The target was a RusA-like resolvase from Micrococcaceae, possibly a single domain of the full protein. Its modelled binding site combined helices rich in charged residues with neighbouring loops and a small nonpolar patch.

Target sequence: MPELFIPQPADWINANQREHWAPRARRTKEWRRTAGLMARTARIGPYQRIHVTAHVHKKTRHAYDAHNLVPTLKAVMDGLVDAQVIPDDTNAHLTGPDPREGDARPHAPGITLTITQEETWTSH

Starting binder, a nanobody (VHH): EVQLVESGGGLVQPGRSLTLSCAASGFSVSTALMGWYRQAPGKQRELVAAIYRGMIYYADSVKGRFTISRDNAKNSIYLQMNSLRPEDTALYYCAAEGSRDDREYWGQGTQVTVSS

Here is the predicted structure of the unmutated complex.
């Protein structure tokens, strides 16, 4: 099944943010847009149902709680739907994402998605 | 049409437990990013716990004492608060991020007071 790398387009969107302001909305849009672009460029999908594992590559191994990135991963999943990788992000079409710590990448931080098809998609 | 309705707050003694409930309408909790926030008087609102599909986050101050959960059939999330401390006293809010519309939705809040 394909791997899809989403290069970090903006600062990470952390769950522990206490305020909602324009920089968070902009970061959400950047992550969502970039995920969609990478999926379209790689011609991922369409699929009926997928499981997604997400390896998070920070610049350093600084201690971050991987679960703090829930909002980043939601934005990335929204991007896959925008690119029509799946029809929508309901449980009928998506399991996961399952976050995992990936290797540190000082020069290429981002998220590697491993996409596993769980159902046969419809032929055209 | 999106609504979040919290319940379960109250006055309790230190060391006791409470369960907060948040009933959602207008969207499915099963795939939304949802969370519990709290705001004590004179302090900024802070995230306590969050859930998105199979992912769960807790603030360090509540790890091991609080448990967030979801019941898809009742379209609700919960916060089980154990070993309550006076510093847990706050107005607790249920919040959701819309699946595809970028909007954030908030309940009106439920007061939790931990005092002798």
């Amino acid at each position: 099944m394909p791997e899809l790398f989403i290069p970090q387009p903006a600062d990470w969107i952390n769950a522990n943010q206490r305020e909602h302001w324009a920089p968070r909305a902009r970061r959400t849009k950047e992550w969502r847009r970039t995920a969609g672009l990478m999926a379209r460029t790689a011609r991922i999908g369409p699929y009926q149902r997928i499981h997604v594992t997400a390896h998070v590559h920070k610049k350093t191994r600084h201690a971050y709680d991987a679960h703090n990135l829930v909002p980043t991963l939601k934005a990335v999943m929204d991007g896959l739907v925008d690119a029509q990788v799946i029809p929508d992000d309901t449980n009928a079409h998506l399991t996961g994402p399952d976050p995992r710590e990936g290797d540190a990448r000082p020069h290429a931080p981002g998220i590697t998605l491993t996409i596993t098809q769980e159902e046969t998609w419809t032929s055209h | 049409e999106v609504q979040l309705v919290e319940s379960g707050g109250g006055l309790v003694q230190p060391g006791r437990s409470l369960t907060l409930s948040c009933a959602a309408s207008g969207f499915s909790v099963s795939t939304a990013l949802m969370g519990w926030y709290r705001q004590a008087p004179g302090k900024q609102r802070e995230l306590v716990a969050a859930i998105y599909r199979g992912m769960i986050y807790y603030a360090d101050s509540v790890k091991g004492r609080f448990t967030i959960s979801r019941d898809n059939a009742k379209n609700s999330i919960y916060l089980q608060m154990n070993s309550l401390r006076p510093e847990d006293t706050a107005l607790y809010y249920c919040a959701a991020e819309g699946s595809r519309d970028d909007r954030e939705y908030w309940g009106q809040g439920t007061q939790v007071t931990v005092s002798s």

Residues are numbered sequentially along each chain, not by an antibody scheme. All structures and outcomes were computed predictions, and none was confirmed by experiment. Each trial altered the best design so far, called the working design.

## Trial 1: Thr31Ser

Against the starting design, the predicted binding outcome for Thr31Ser was a wash. In CDR1, threonine had rested against target Asp89 and Thr90. Serine, one methyl group smaller, kept only Asp89, suggesting that the Thr90 contact mattered little. Threonine stayed.

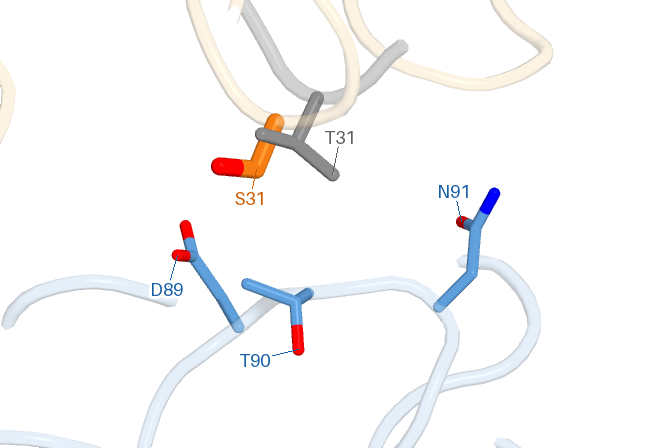
Thr31Ser beside target Asp89, Thr90 and Asn91, with the old side chain gray, the new one orange and target residues blue. Throughout, dashed lines are the polar contacts of just the one model drawn; only those that persist from model to model count as bonds in the text.

## Trial 2: Arg53Leu

With Arg53Leu, engagement with the target was expected to be impaired. This CDR2 arginine had hydrogen-bonded to target Asn91 and the backbone of Asp89, Leu94 and Gly96. Leucine lay against the same loop, but its side chain could donate no hydrogen bonds. A new bond from binder Tyr52 to target Asp89 apparently did not compensate.

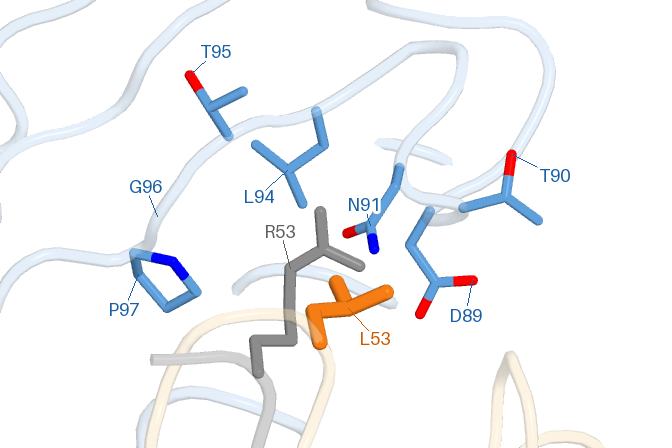
Arg53Leu beside target Asp89, Asn91, Leu94 and Gly96.

## Trial 3: Met55Ile

The binder with Met55Ile was predicted to outbind the working design by a wide margin. In CDR2, methionine had touched target Val70, Leu73 and Pro99. Isoleucine exchanged Leu73 for His67 and Pro97, while binder Tyr57 reached target Asp65. A branched, less flexible side chain probably fitted this largely nonpolar patch better. The change was carried forward.

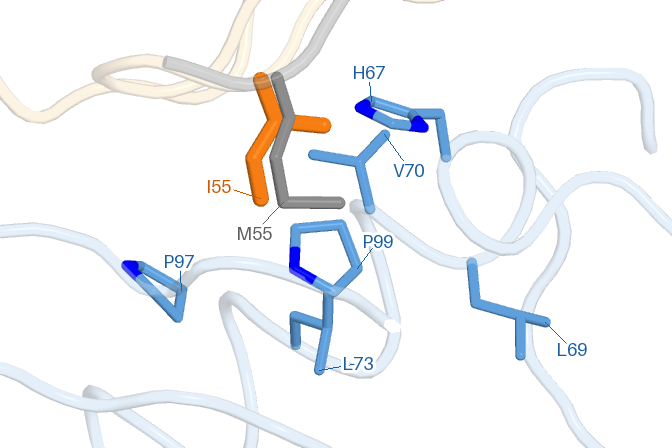
Met55Ile among target His67, Val70, Leu73, Pro97 and Pro99.

## Trial 4: Ser28Thr and Arg100Gly

For Ser28Thr with Arg100Gly, the computed outcome was a large loss relative to the working design. Position 28 in CDR1 had no consistent target contact before or after. In CDR3, Arg100 had formed a salt bridge with target Asp82, leaned on Val81 and bonded through its backbone to Arg32, despite their like charges. Glycine only grazed Arg32, and binder Gly98 lost its backbone hydrogen bond to target Lys74. This trial alone could not apportion the loss.

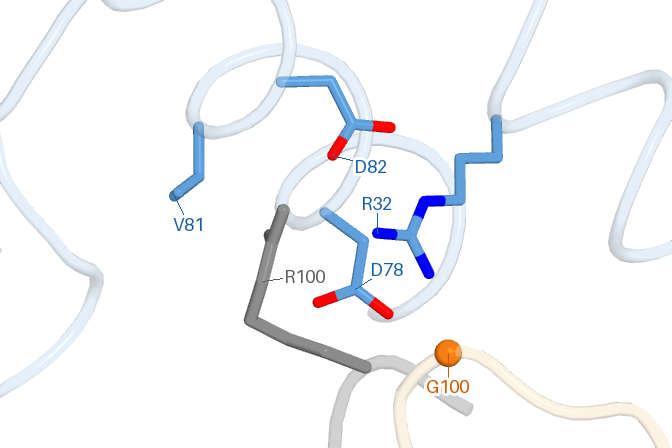
Arg100Gly beside target Arg32, Asp78, Val81 and Asp82.

## Trial 5: Arg100Gly

Arg100Gly alone was expected to impair engagement. Glycine again gave up the contacts with target Asp82 and Val81, apparently with little to replace them in this version of the loop. The milder loss suggested that Ser28Thr had added to the previous one, although residue 28 offered no contact to explain it.

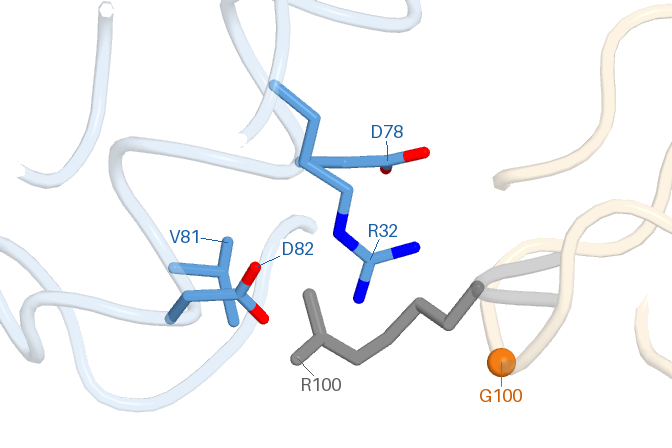
Arg100Gly with target Arg32, Asp78, Val81 and Asp82.

## Trial 6: Thr31Met

The binder with Thr31Met matched the working design in predicted binding. Threonine by now touched only target Asp89, and the longer methionine added Thr90. As with serine, that contact seemed to count for little, and the change was not kept.

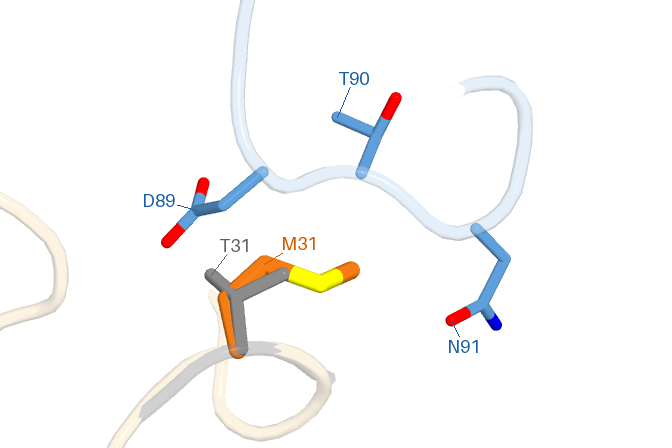
Thr31Met beside target Asp89, Thr90 and Asn91.

## Trial 7: Asp102Trp

The modelled result of Asp102Trp was neither a gain nor a loss. In the working design, this CDR3 aspartate merely brushed target Thr28 and Lys29. Tryptophan settled against Lys29 and Arg32, but binder Arg100 lost its backbone bond to target Arg32. The effects may have cancelled, and aspartate remained.

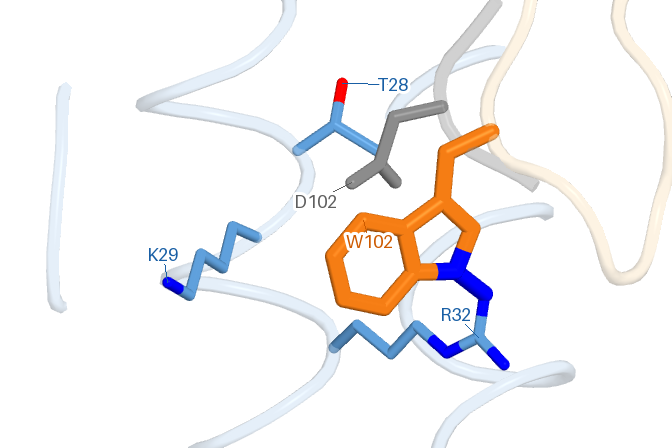
Asp102Trp beside target Thr28, Lys29 and Arg32.

## Trial 8: Ile55Ser and Glu104Asp

With Ile55Ser and Glu104Asp, engagement was predicted to be severely impaired. Ile55 had covered the nonpolar patch, while Glu104 in CDR3 had touched target Trp21 and formed a salt bridge with Arg24. The variant could not be placed reliably, so its contacts were unknown. Lost nonpolar surface, the shorter reach of aspartate, or both could have been responsible.

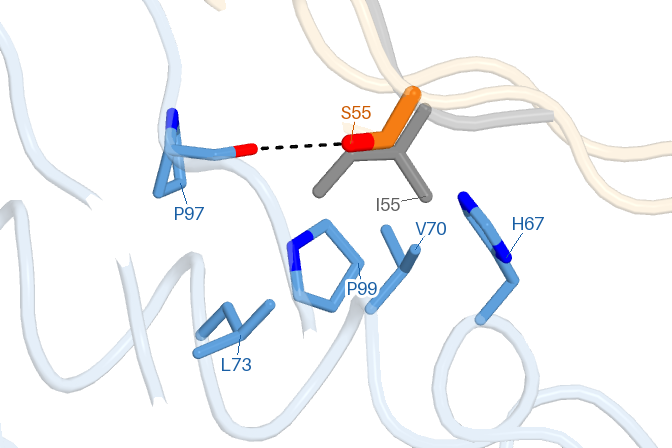
Ile55Ser with target His67, Val70, Leu73, Pro97 and Pro99.

## Trial 9: Arg53Glu

The binder with Arg53Glu was predicted to fall far short of the working design. No dependable arrangement of the complex emerged. Glutamate could not replace arginine as a hydrogen-bond donor, and its negative charge was probably unwelcome near target Asp89 and the loop's backbone oxygens.

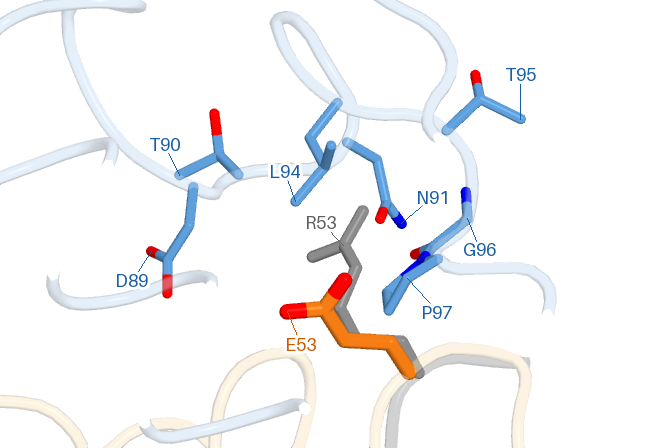
Arg53Glu, laid onto the earlier design's pose, beside target Asp89, Asn91, Leu94 and Gly96.

## Trial 10: Leu33His

The computed binding outcome for Leu33His was a large loss. In CDR1, histidine met the same target residues as leucine: Val70, Pro71 and Lys74. However, binder Thr31 and Tyr57 lost contact with target Asp89 and Asp65, respectively. A polar ring likely suited this hydrocarbon surface poorly and may have shifted the binder.

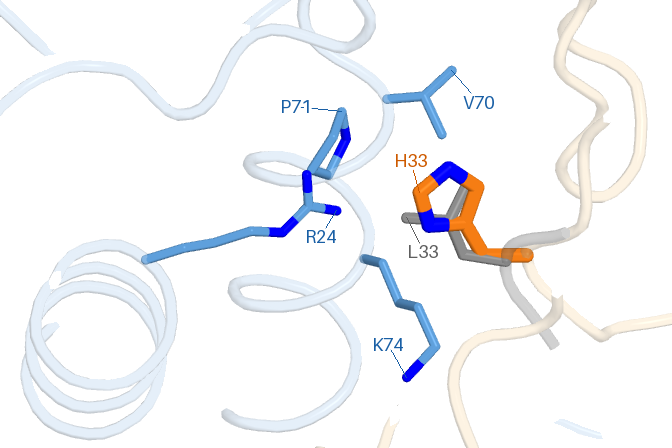
Leu33His beside target Arg24, Val70, Pro71 and Lys74.

## Trial 11: Tyr57Trp and Arg100Lys

Taking on Tyr57Trp and Arg100Lys was expected to weaken engagement. In CDR2, tryptophan retained tyrosine's contacts with target Ala15 and Asn68 and added Asn16, but lost Asp65 and His67. Lysine preserved the charge of Arg100 yet held no lasting contact. Either change could have caused the decline, conservative as both looked.

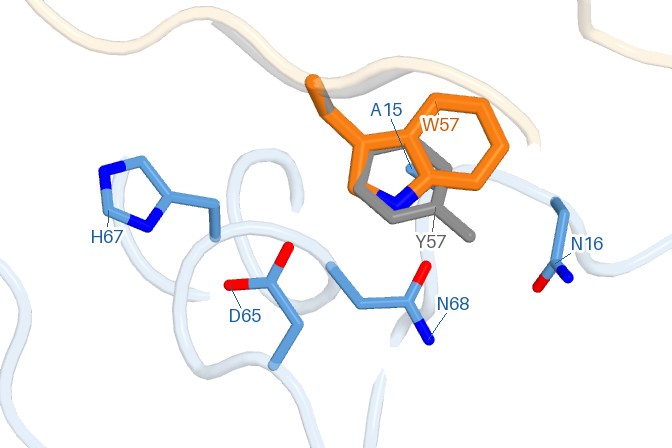
Tyr57Trp among target Ala15, Asn16, Asp65, His67 and Asn68.

## Trial 12: Ala50Trp

The binder with Ala50Trp greatly underperformed the working design in modelled binding. This CDR2 alanine had only skimmed target Ala15 and Val70. Tryptophan pressed against Ala15 and Pro71, and binder Arg100 gained a salt bridge to target Asp78. These added contacts did not explain the loss, though the bulky ring may have crowded the interface.

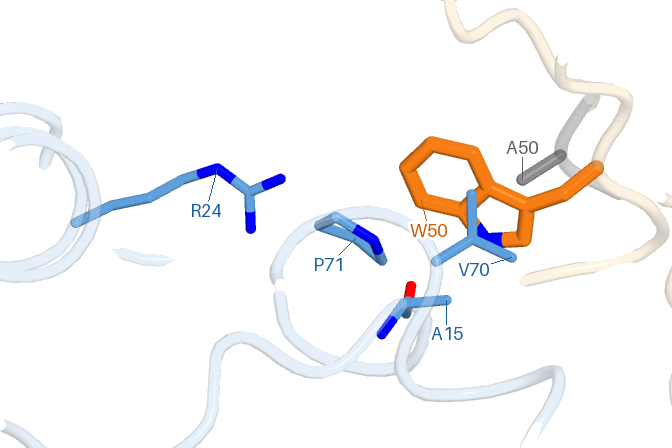
Ala50Trp beside target Ala15, Arg24, Val70 and Pro71.

## Trial 13: Ala50Asp

For Ala50Asp, the predicted outcome was a loss. Like alanine, aspartate scarcely reached target Ala15 and Val70, while binder Leu47 and Tyr57 parted from target Asn16 and Asp65, respectively. Placing a charge beside nonpolar groups probably cost it contact with water without supplying a partner.

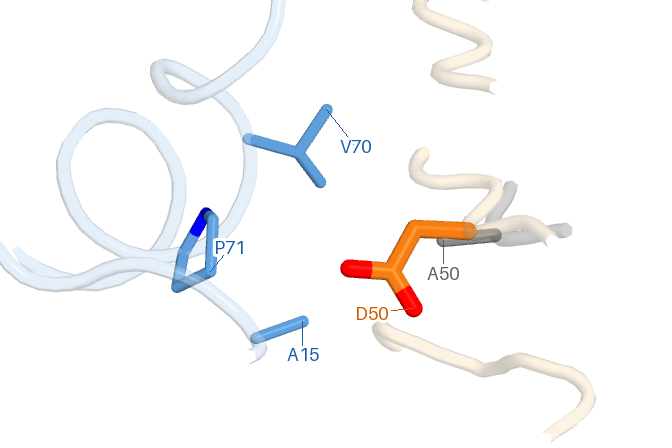
Ala50Asp beside target Ala15, Val70 and Pro71.

## Trial 14: Gly54Ser and Arg100Gly

With Gly54Ser and Arg100Gly, engagement was expected to suffer. Gly54 in CDR2 had made no stable contact, whereas serine hydrogen-bonded to target Asp98 and the backbone of Pro97. Meanwhile, the Arg100 interactions largely vanished, as did the bond from binder Gly98 to target Lys74 and the salt bridge from binder Glu104 to target Arg24. The new bonds seemingly could not cover these losses.

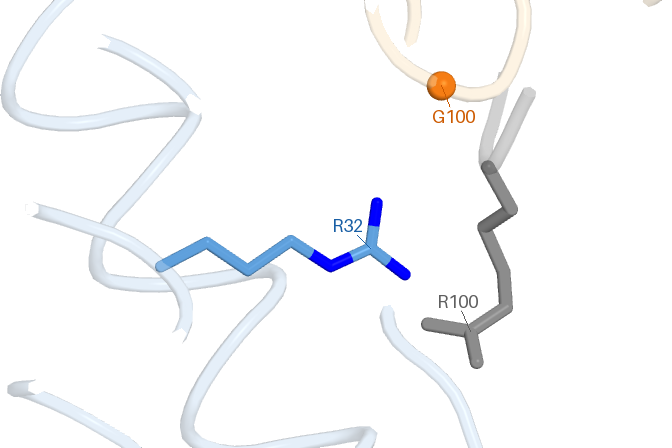
Arg100Gly near target Arg32, with the old binder laid onto the new pose.

## Trial 15: Arg53Ser

The binder with Arg53Ser was predicted to trail the working design by a long way. Of arginine's hydrogen bonds, serine kept only the one to the backbone of target Gly96, probably being too short to span the loop. Binder Thr31, Tyr52 and Ile55 picked up contacts, but CDR3 lost backbone bonds to target Lys74 and Arg32.

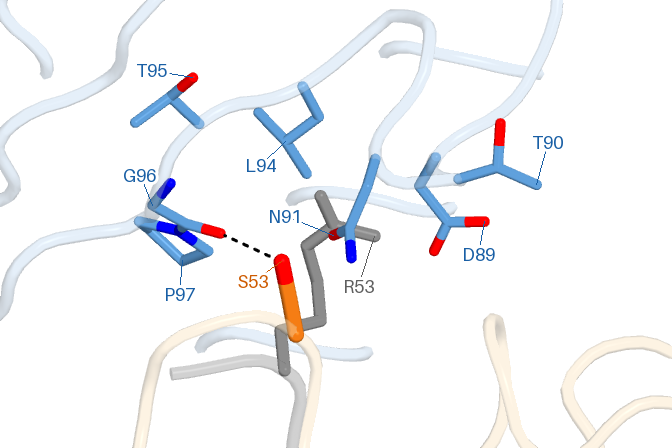
Arg53Ser beside target Asp89, Asn91, Leu94 and Gly96.

## Trial 16: Gly98Pro and Arg100Gly

Against the working design, the computed outcome for Gly98Pro with Arg100Gly was a large gain. Proline preserved the backbone hydrogen bond to target Lys74. Gly100 gave up arginine's salt bridge, but its backbone bonded to target Arg32 and Asp78, and the backbone of binder Asp101 gained a bond to target Lys74.

Since Arg100Gly alone had been unfavorable, proline made the difference in that background, although it was never tried by itself. It plausibly stiffened CDR3 while glycine allowed a turn that presented the backbone to the target. Both changes were kept.

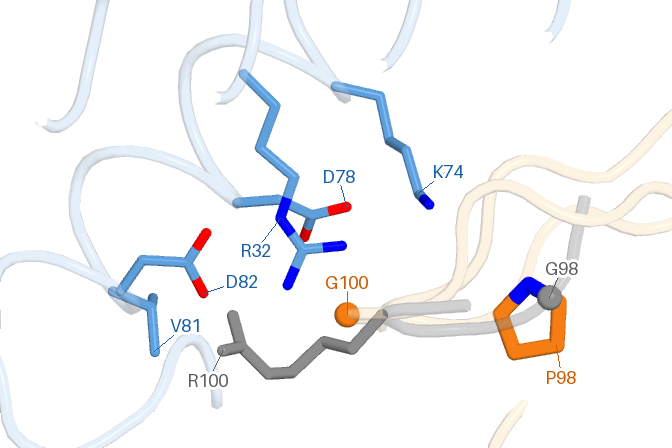
Gly98Pro and Arg100Gly beside target Arg32, Lys74, Asp78, Val81 and Asp82.

## What the predictions favored

The best design carried Met55Ile, Gly98Pro and Arg100Gly. It was predicted to bind far better than the starting nanobody, and its interface was modelled with confidence.

Final sequence: EVQLVESGGGLVQPGRSLTLSCAASGFSVSTALMGWYRQAPGKQRELVAAIYRGIIYYADSVKGRFTISRDNAKNSIYLQMNSLRPEDTALYYCAAEPSGDDREYWGQGTQVTVSS

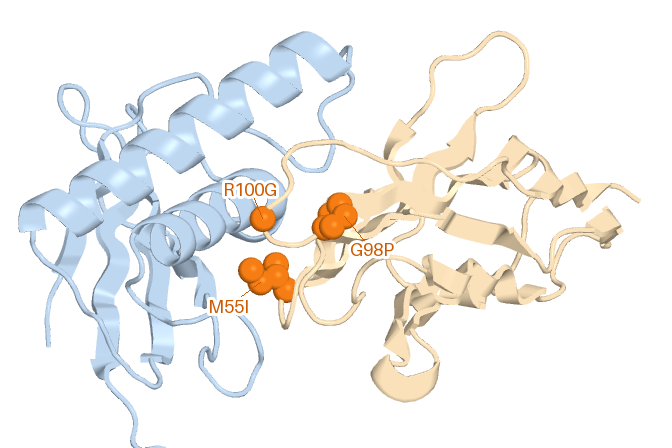
The whole final complex, with the target pale blue, the binder pale orange and side chains that differ from the start as orange spheres.

For this target, the predictions favored aliphatic side chains at binder positions 33 and 55, with leucine and isoleucine covering the surface around target Val70. At position 53 they favored arginine, a long hydrogen-bond donor reaching across the target loop from Asp89 to Gly96. Binder Tyr52 and Tyr57 supplied aromatic packing, though neither was tested alone. In CDR3, the preferred pairing was Pro98 with Gly100, in a loop whose backbone bonded to target Arg32, Lys74 and Asp78.

Binder positions 31 and 102 tolerated the changes tried. The predictions argued against bulk or negative charge at position 50, a polar ring at 33, replacing Arg53, and removing Arg100 without the accompanying proline.